# Side-chain edits in a nanobody against a transglutaminase-like protein

The nanobody covers a largely helical surface of a transglutaminase-like domain-containing protein from Candidatus Dojkabacteria. Leucine and isoleucine side chains lie among serines and charged residues there, with loops along the edges. The target sequence may represent one domain of the protein. All structures and binding outcomes here are computed predictions, with no measurements behind them.

Target sequence: MLITGPKEQEINKYLNSGPQTHITEGIQKIVSGIEGTNLEKTKKILDLGSSLVERKGFDREVFRKRTASEILKDGFITGCTDAALLFVALARATNIPAKYVETIDEQWLKEGGDLIRGHVYSQIFDDITNKWIWVDPLNCQFDAPPIGRIIYKEGLDSWDIGIRDFDSLKKAFKEFRKQIELNNSR

Starting nanobody sequence: QVQLVETGGGLVQAGGSLRLSCAASGNISSLRVMGWFRQAPGKQRELVAAITKKGYPFYADSVKGRFTISRDNTKGSVYLQMNSLKPEDTAVYYCAADTYVELGYRMEYWGRGTQVTVSS

This is the structural model for those sequences.
Amino acid sequence: MLITGPKEQEINKYLNSGPQTHITEGIQKIVSGIEGTNLEKTKKILDLGSSLVERKGFDREVFRKRTASEILKDGFITGCTDAALLFVALARATNIPAKYVETIDEQWLKEGGDLIRGHVYSQIFDDITNKWIWVDPLNCQFDAPPIGRIIYKEGLDSWDIGIRDFDSLKKAFKEFRKQIELNNSR
Amino acid sequence: QVQLVETGGGLVQAGGSLRLSCAASGNISSLRVMGWFRQAPGKQRELVAAITKKGYPFYADSVKGRFTISRDNTKGSVYLQMNSLKPEDTAVYYCAADTYVELGYRMEYWGRGTQVTVSS
Repeated sequence: MLITGPKEQEINKYLNSGPQTHITEGIQKIVSGIEGTNLEKTKKILDLGSSLVERKGFDREVFRKRTASEILKDGFITGCTDAALLFVALARATNIPAKYVETIDEQWLKEGGDLIRGHVYSQIFDDITNKWIWVDPLNCQFDAPPIGRIIYKEGLDSWDIGIRDFDSLKKAFKEFRKQIELNNSR
Repeated sequence: QVQLVETGGGLVQAGGSLRLSCAASGNISSLRVMGWFRQAPGKQRELVAAITKKGYPFYADSVKGRFTISRDNTKGSVYLQMNSLKPEDTAVYYCAADTYVELGYRMEYWGRGTQVTVSS
């Protein structure tokens, strides 16, 4: 049976540093003792990531504006984006291909409104099964598919997919919703 | 301002055990990592073990399986249980702590050190 996972070129893209997710010498040192299969390493990285930061509430002033290295230095996360940025940088530093995946709540796509609803996940590549496995870094959950949500975009990080702050998120989600409505009316 | 005081060093035969303790005083709630470094004569200071506030441990490859680090956040103490000691473990052991997790890039606070000597 032929392998049915992503092409090798696509997989290797997600080993790279993104504009928000530079793999610094400090990040390399932090993960240097993590060994095992990609799945075993991922579980260790989820534990490691949660140990490196405290949770704080939403903060519009830092929302989507920090790099993974700055989040690590500051020692706190403000939500799912911060957790995912730190996670993908750590995972890539251990040679795990990892996607940053922006999703949108299906309910918000139906209802609309100014209260934007979504969640950021990661996917890591399992090199044994040749499958992408969903991970929720904020909630430290392995194999956590996005129930009730659809993919907006995937990439290296938030800046790579064009979202740099709350206003750009709001614009991006509202434009996406409008395109879905236009496509449905055709 | 944080002060670190080590205890528990000494002379031990190869194969033996020692337990190092380090007590922190001052603003200990800000410490994100505590740990142990060592320096043998003529060598650079190297990480032995460190532990985050939430209890995640890091170990140098040379000590994995032999040394165990632990931390008591209430007391502001960190401990190093050293088993199966080898002459190569002979060094001055320094307690260190930091408000950042950079693991030897730069530690903000250091103790005075305690000598560990492992005889063959």

Numbering runs sequentially along each chain and follows no antibody scheme. In the starting model, binder Arg32 in CDR1 hydrogen-bonds to the backbone of target Leu52. In CDR2, Lys54 bonds to the backbone of target Ser50 and Val53 and rests against Ser51, Tyr56 covers target Asp47, Leu48 and Ser51, and Phe58 meets target Ile30 and Leu48. In CDR3, Tyr100, Val101 and Leu103 contact target Lys73, Leu52 and Ile30, respectively.

Every edit is made in the binder. Each variant is built from and compared with the parent, meaning the best design up to that point.

## Arg32 to Lys and Lys54 to Ile

Changing Arg32 to Lys and Lys54 to Ile is predicted to diminish binding sharply. Both parent side chains donate hydrogen bonds to the target backbone, and the variant has no reliable docked position. Isoleucine cannot donate from its side chain, and lysine offers a different geometry from arginine. Either edit could be responsible, and the starting design remains the parent.

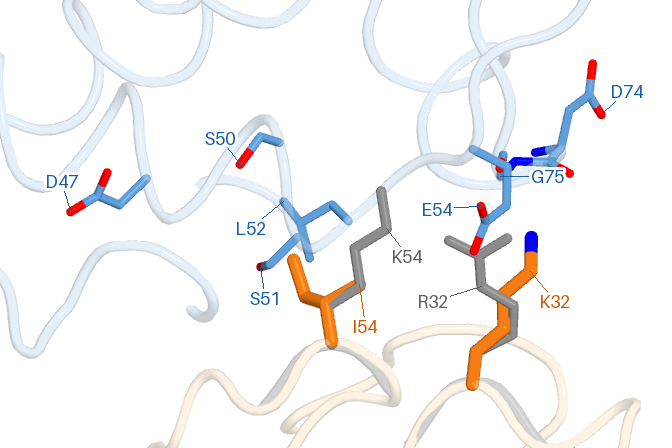
Arg32 to Lys and Lys54 to Ile are shown near target Ser50, Leu52 and Glu54, with old side chains in gray, new ones in orange and target residues in blue. Here and below, any dashes link polar atoms that lie close in one sampled model; the text goes by what most predictions agree on, which may be fewer bonds.

## Lys54 to Asp and Phe58 to Val

The pairing of Lys54 to Asp with Phe58 to Val is computed to be highly unfavorable, and no dependable complex emerges. Aspartate replaces the donor to target Ser50 and Val53 with a negative charge near target Glu54. Valine is probably too short to span target Ile30 and Leu48 as the ring does. The effects cannot be separated, and neither edit is kept.

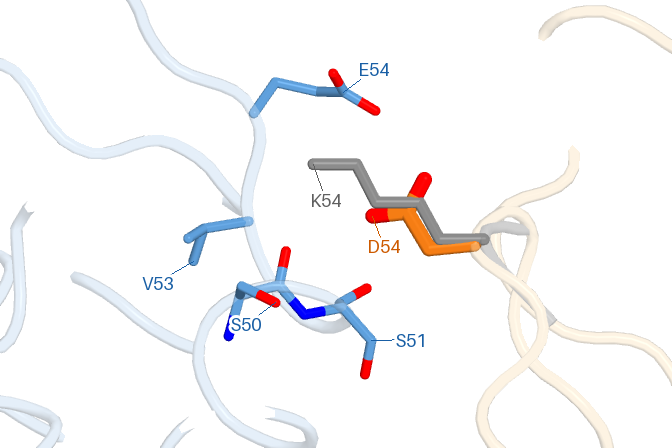
Lys54 to Asp is shown beside target Ser50, Ser51, Val53 and Glu54.

## Arg32 to Lys

On its own, Arg32 to Lys is predicted to impair binding severely. The parent's hydrogen bond to the backbone of target Leu52 gives way to an uncertain pose, even though the positive charge is preserved. This suggests that the site depends on the reach and the flat, multidentate donor group of arginine, which is retained.

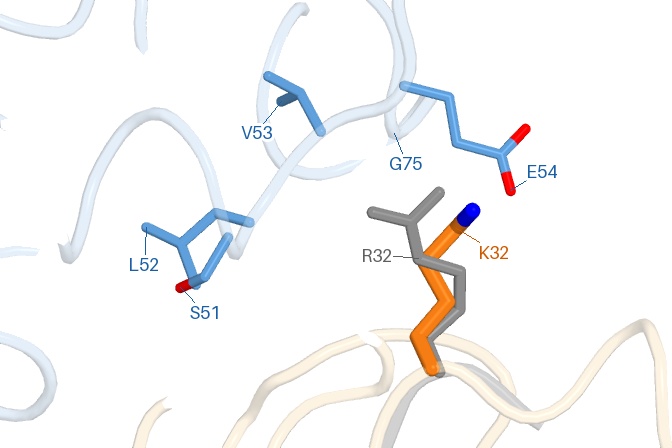
Arg32 to Lys is shown with target Ser51, Leu52, Val53, Glu54 and Gly75.

## Arg32 to Gly

Arg32 to Gly is predicted to diminish binding. Removing the side chain removes the donor to target Leu52, and the nanobody again cannot be placed reliably. The penalty is smaller than with lysine, a difference the contacts do not explain. The parent is unchanged.

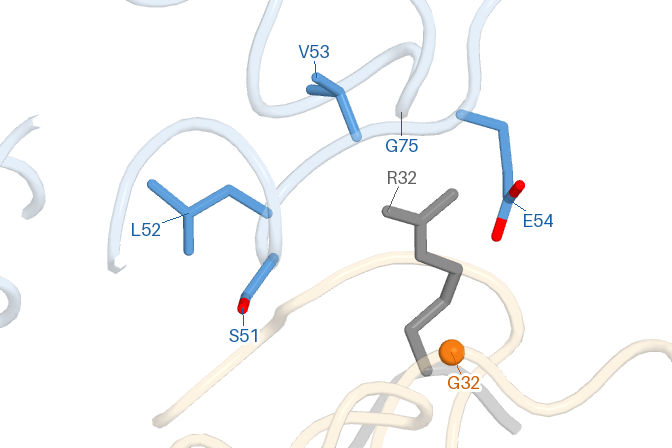
Arg32 to Gly is shown with target Ser51, Leu52, Val53, Glu54 and Gly75.

## Glu102 to Leu

In CDR3, Glu102 to Leu is computed to be unfavorable. The glutamate only grazes target Lys29 in the parent, yet the leucine variant lacks a well-defined pose. So light a contact does not account for the result, although a polar, negatively charged group may suit this edge of the site better than a hydrocarbon. Glu102 stays.

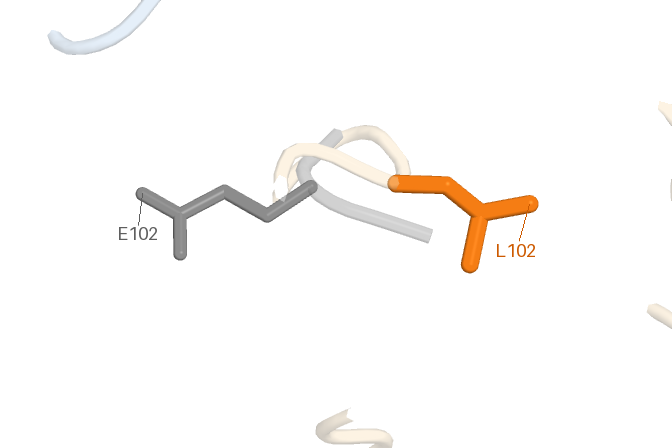
Glu102 to Leu is shown with no target residue close enough to be drawn.

## Tyr56 to Asp and Val101 to Ile

Together, Tyr56 to Asp and Val101 to Ile are predicted to impair binding greatly, leaving the docking unresolved. Aspartate removes the ring that covers target Asp47, Leu48 and Ser51 and may be repelled by Asp47. Isoleucine adds bulk where valine meets target Leu52. Their shares of the loss are unknown, and both are discarded.

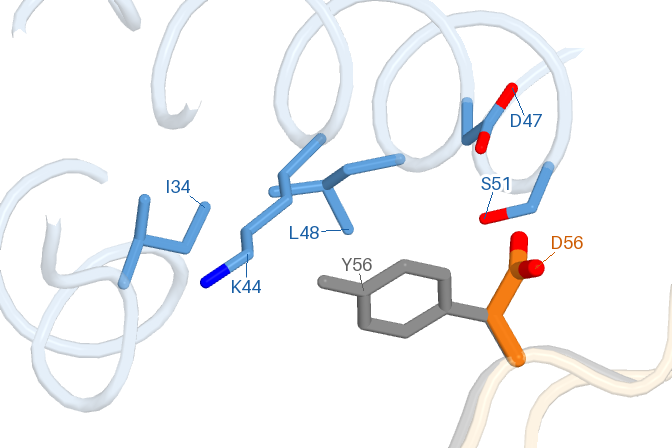
Tyr56 to Asp is shown among target Lys44, Asp47, Leu48 and Ser51.

## Tyr56 to Trp and Tyr100 to Arg

Combining Tyr56 to Trp with Tyr100 to Arg is predicted to boost binding. The larger ring at position 56 keeps target Asp47 and Leu48, gives up Ser51 and reaches Lys44. Arg100 loses the tyrosine's contact with target Lys73 and finds no lasting partner, while binder Val101 gains contact with target Ile30. This comparison alone cannot credit either edit, and both pass into the new parent.

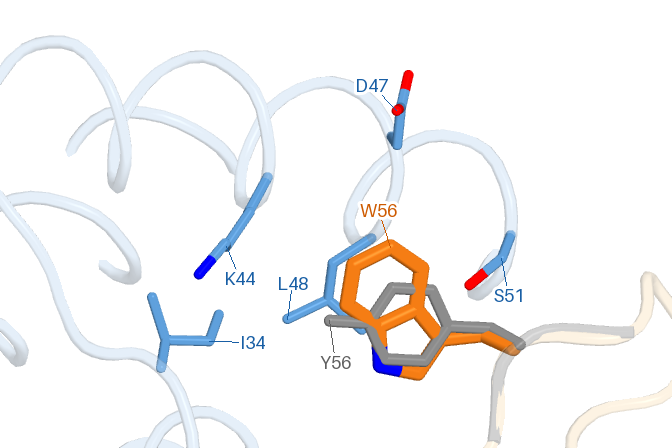
Tyr56 to Trp is shown among target Lys44, Asp47, Leu48 and Ser51.

## Trp56 to Tyr

Reverting Trp56 to Tyr leaves predicted binding essentially unchanged. The ring trades target Lys44 for Ser51 and still lies over Asp47 and Leu48, so either aromatic residue appears to serve. Because this variant differs from the start only by Arg100, the preceding gain probably arises at position 100, though no direct contact explains it. The parent keeps Trp56.

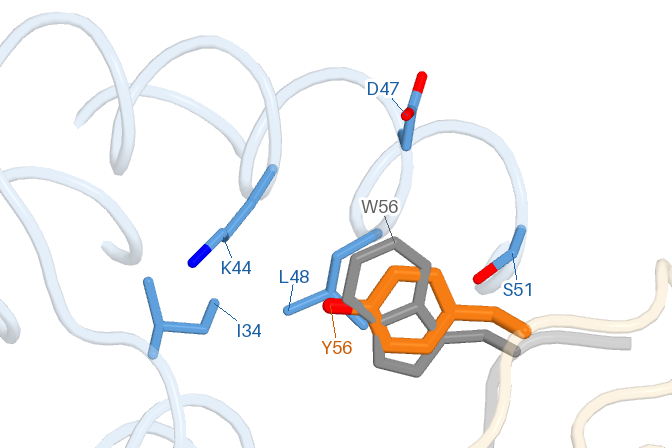
Trp56 to Tyr is shown among target Lys44, Asp47, Leu48 and Ser51.

## Phe58 to Leu

A large loss of binding is predicted for Phe58 to Leu. The phenylalanine occupies the nonpolar patch around target Ile30, and with leucine the complex has no trustworthy arrangement. Hydrophobicity alone therefore seems insufficient, and the size and flat face of the ring probably matter. Phe58 is retained.

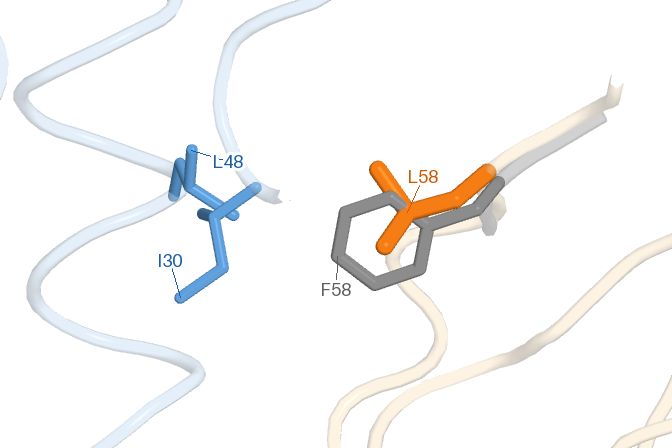
Phe58 to Leu is shown against target Ile30 and Leu48.

## Lys54 to Arg

Lys54 to Arg is computed to be strongly unfavorable. In the parent, the lysine bonds to the backbone of target Ser50 and Val53, leans on Ser51 and forms a salt bridge with Glu54. Arginine keeps the charge but yields no settled pose. A compact ammonium group may fit among these acceptors where a broad guanidinium cannot, and the lysine stays.

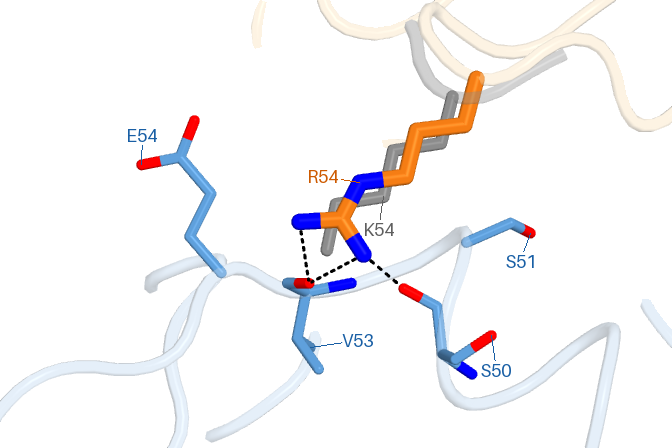
Lys54 to Arg is shown beside target Ser50, Ser51, Val53 and Glu54.

## Arg32 to Ser and Leu103 to Gln

Arg32 to Ser with Leu103 to Gln is predicted to diminish binding substantially, and the variant's placement is uncertain. Serine is probably too short to replace the arginine, which in this parent bonds to the backbone of target Leu52, Leu72 and Lys73. Leu103 only brushes target Lys29 and Ile30. The other results at position 32 make serine a sufficient explanation, leaving the effect of glutamine unknown. Neither edit is adopted.

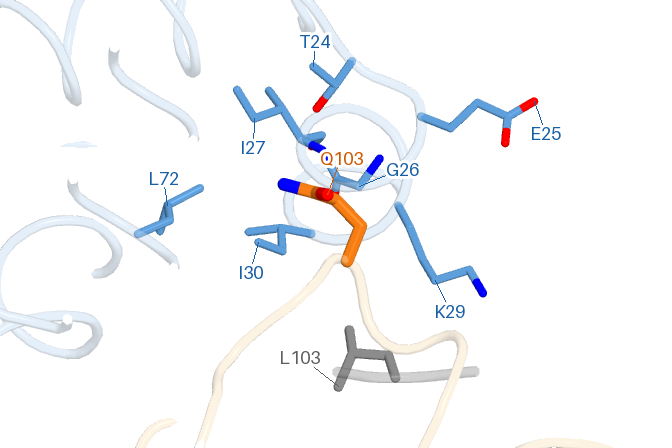
Leu103 to Gln is shown near target Gly26, Ile27, Lys29, Ile30 and Leu72.

## Arg32 to Glu

Reversing the charge with Arg32 to Glu is predicted to impair binding severely. No reliable pose replaces the parent's hydrogen bonds to target Leu52, Leu72 and Lys73. A carboxylate cannot donate to backbone carbonyls and would likely be repelled by them. The edit is dropped.

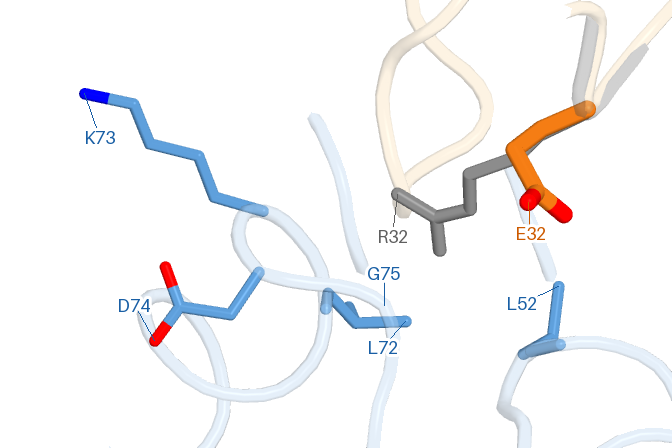
Arg32 to Glu is shown with target Leu52, Leu72, Lys73, Asp74 and Gly75.

## Gly104 to Phe

Gly104 to Phe, in CDR3, is predicted to improve binding. Where glycine only skims target Lys29, the new ring lies against both Lys29 and Ile30, plausibly burying the isoleucine and the hydrocarbon stem of the lysine. Neighboring contacts also adjust. Binder Val101 leaves target Ile30, Glu102 meets target Leu72, and Arg100 comes against target Lys73, bringing like charges together. This variant becomes the parent.

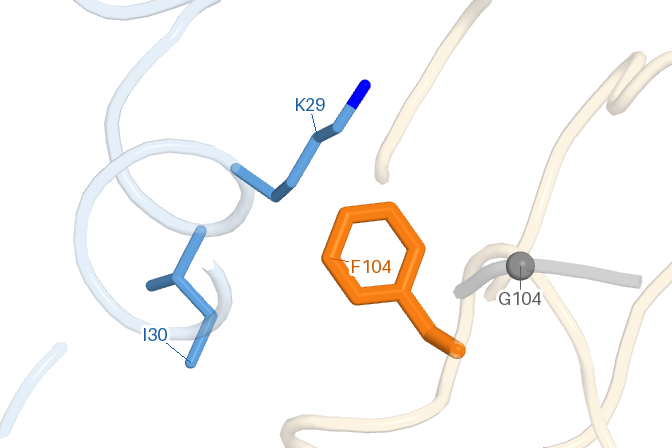
Gly104 to Phe is shown against target Lys29 and Ile30.

## Arg32 to Leu

For Arg32 to Leu, the computed effect is highly unfavorable. The hydrogen bonds to the backbone of target Leu72 and Lys73 disappear, and the nanobody shifts, with the leucine resting on target Val53 and Glu54. Binder Lys54 loses its bond to target Val53 and its salt bridge with Glu54. New contacts from binder Thr52, Lys54 and Phe104 to target Ser51, Ser50 and Gly26, respectively, apparently fail to compensate. Arg32 seems to help position the wider interface and is kept.

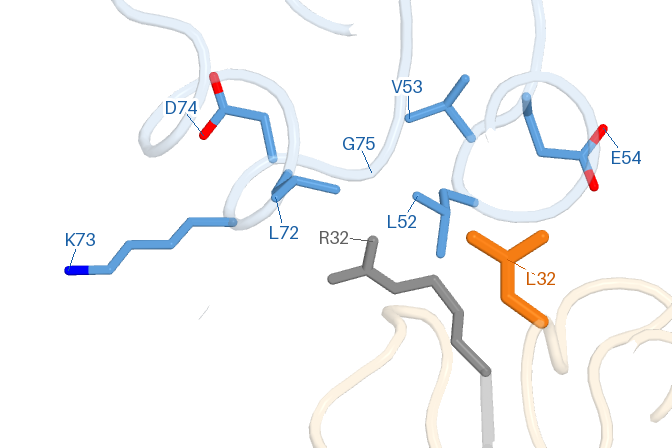
Arg32 to Leu is shown with target Val53, Glu54, Leu72 and Lys73.

## Thr52 to Ala and Phe58 to Leu

The CDR2 edits Thr52 to Ala and Phe58 to Leu are predicted to diminish binding sharply. In the parent, the threonine lightly touches target Ser51 and Leu52 and the ring contacts target Ile30, whereas the variant has no dependable pose. Phe58 to Leu alone already carries a large predicted penalty, so little can be inferred about alanine. Neither edit goes forward.

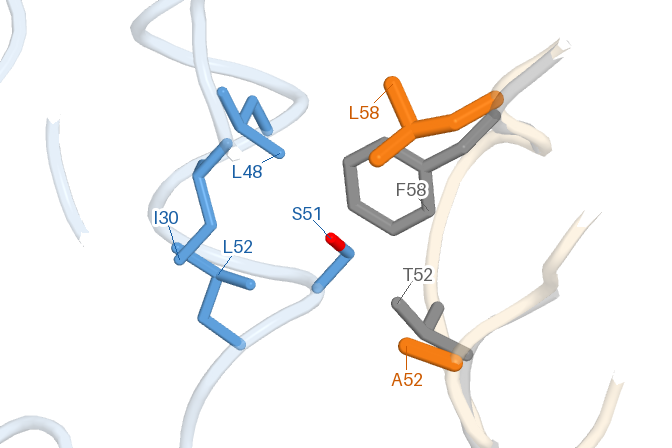
Thr52 to Ala and Phe58 to Leu are shown with target Ile30, Leu48, Ser51 and Leu52.

## Arg100 to Asn

Arg100 to Asn is computed to be favorable. Asparagine keeps the contact with target Lys73 without placing a positive charge beside it, which probably relieves repulsion. Binder Arg32 moves its hydrogen bonding from the backbone of target Leu72 and Lys73 to that of Asp74 and settles against Gly75. Binder Glu102 also gains a hydrogen bond to target Thr24, so part of the benefit may be indirect. Asn100 is carried into the new parent.

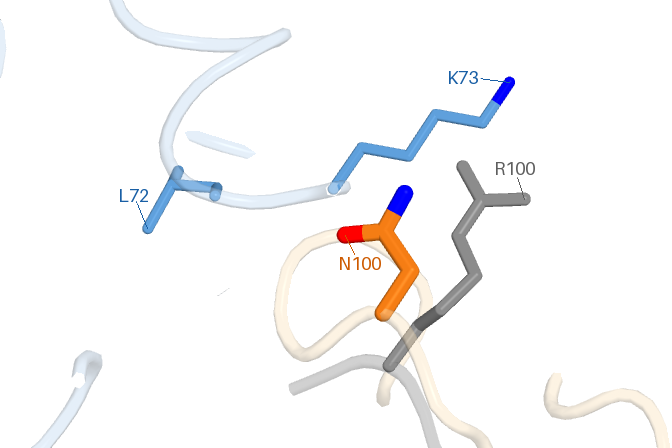
Arg100 to Asn is shown beside target Leu72 and Lys73.

## Asn100 to Val and Val101 to Tyr

Changing Asn100 to Val and Val101 to Tyr is predicted to impair binding greatly. Val100 makes only marginal contact with target Lys73, and Tyr101 keeps target Leu52 but loses Leu72. Binder Glu102 loses its bond to target Thr24 and its contact with Gly26, and the salt bridge from binder Lys54 to target Glu54 breaks. The tyrosine may be too large for the space between the leucines, but neither edit is isolated. The parent stands.

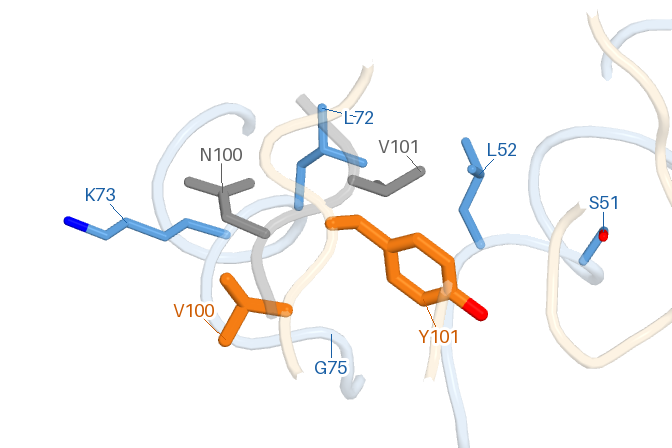
Asn100 to Val and Val101 to Tyr are shown with target Leu52, Leu72 and Lys73.

## The resulting design

The best design overall carries Tyr56 to Trp, Tyr100 to Asn and Gly104 to Phe. It is predicted to bind far better than the starting nanobody, and its interface is modelled with confidence.

Final nanobody sequence: QVQLVETGGGLVQAGGSLRLSCAASGNISSLRVMGWFRQAPGKQRELVAAITKKGWPFYADSVKGRFTISRDNTKGSVYLQMNSLKPEDTAVYYCAADTNVELFYRMEYWGRGTQVTVSS

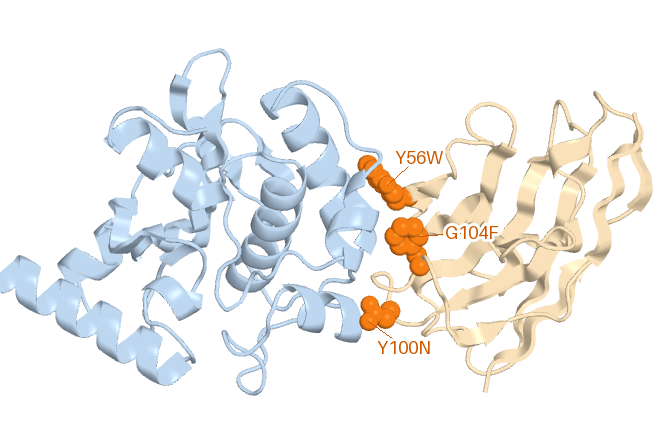
The whole final complex is shown with the target in pale blue, the binder in pale orange and the side chains that differ from the start as orange spheres.

## What the predictions favor on this target

The predictions favor specific positively charged donors facing the target backbone. Binder position 32 needs arginine, which in the final model bonds to target Asp74. Position 54 favors lysine, which bonds to target Ser50 and Val53 and pairs with Glu54. Even exchanging arginine and lysine at either position is computed to be strongly unfavorable.

Aromatic side chains suit the nonpolar parts of the surface. The models favor Phe58 on target Ile30, Phe104 on target Lys29 and Ile30, and either tryptophan or tyrosine at position 56 over target Asp47 and Leu48. Binder Tyr105 also covers target Glu25, Gly26 and Lys29, but is never varied.

Elsewhere in CDR3, the predictions favor a neutral, polar Asn100 beside target Lys73 and an acidic Glu102, which in the final model bonds to target Thr24 and Ser69. Val101 fits against target Leu52 and Leu72, although larger residues there are tested only in pairs. The changes to avoid are replacing Arg32 or Lys54, shrinking Phe58 to an aliphatic residue and making position 102 hydrophobic. Paired edits also caution, less firmly, against an acid at position 56 or added bulk at position 101.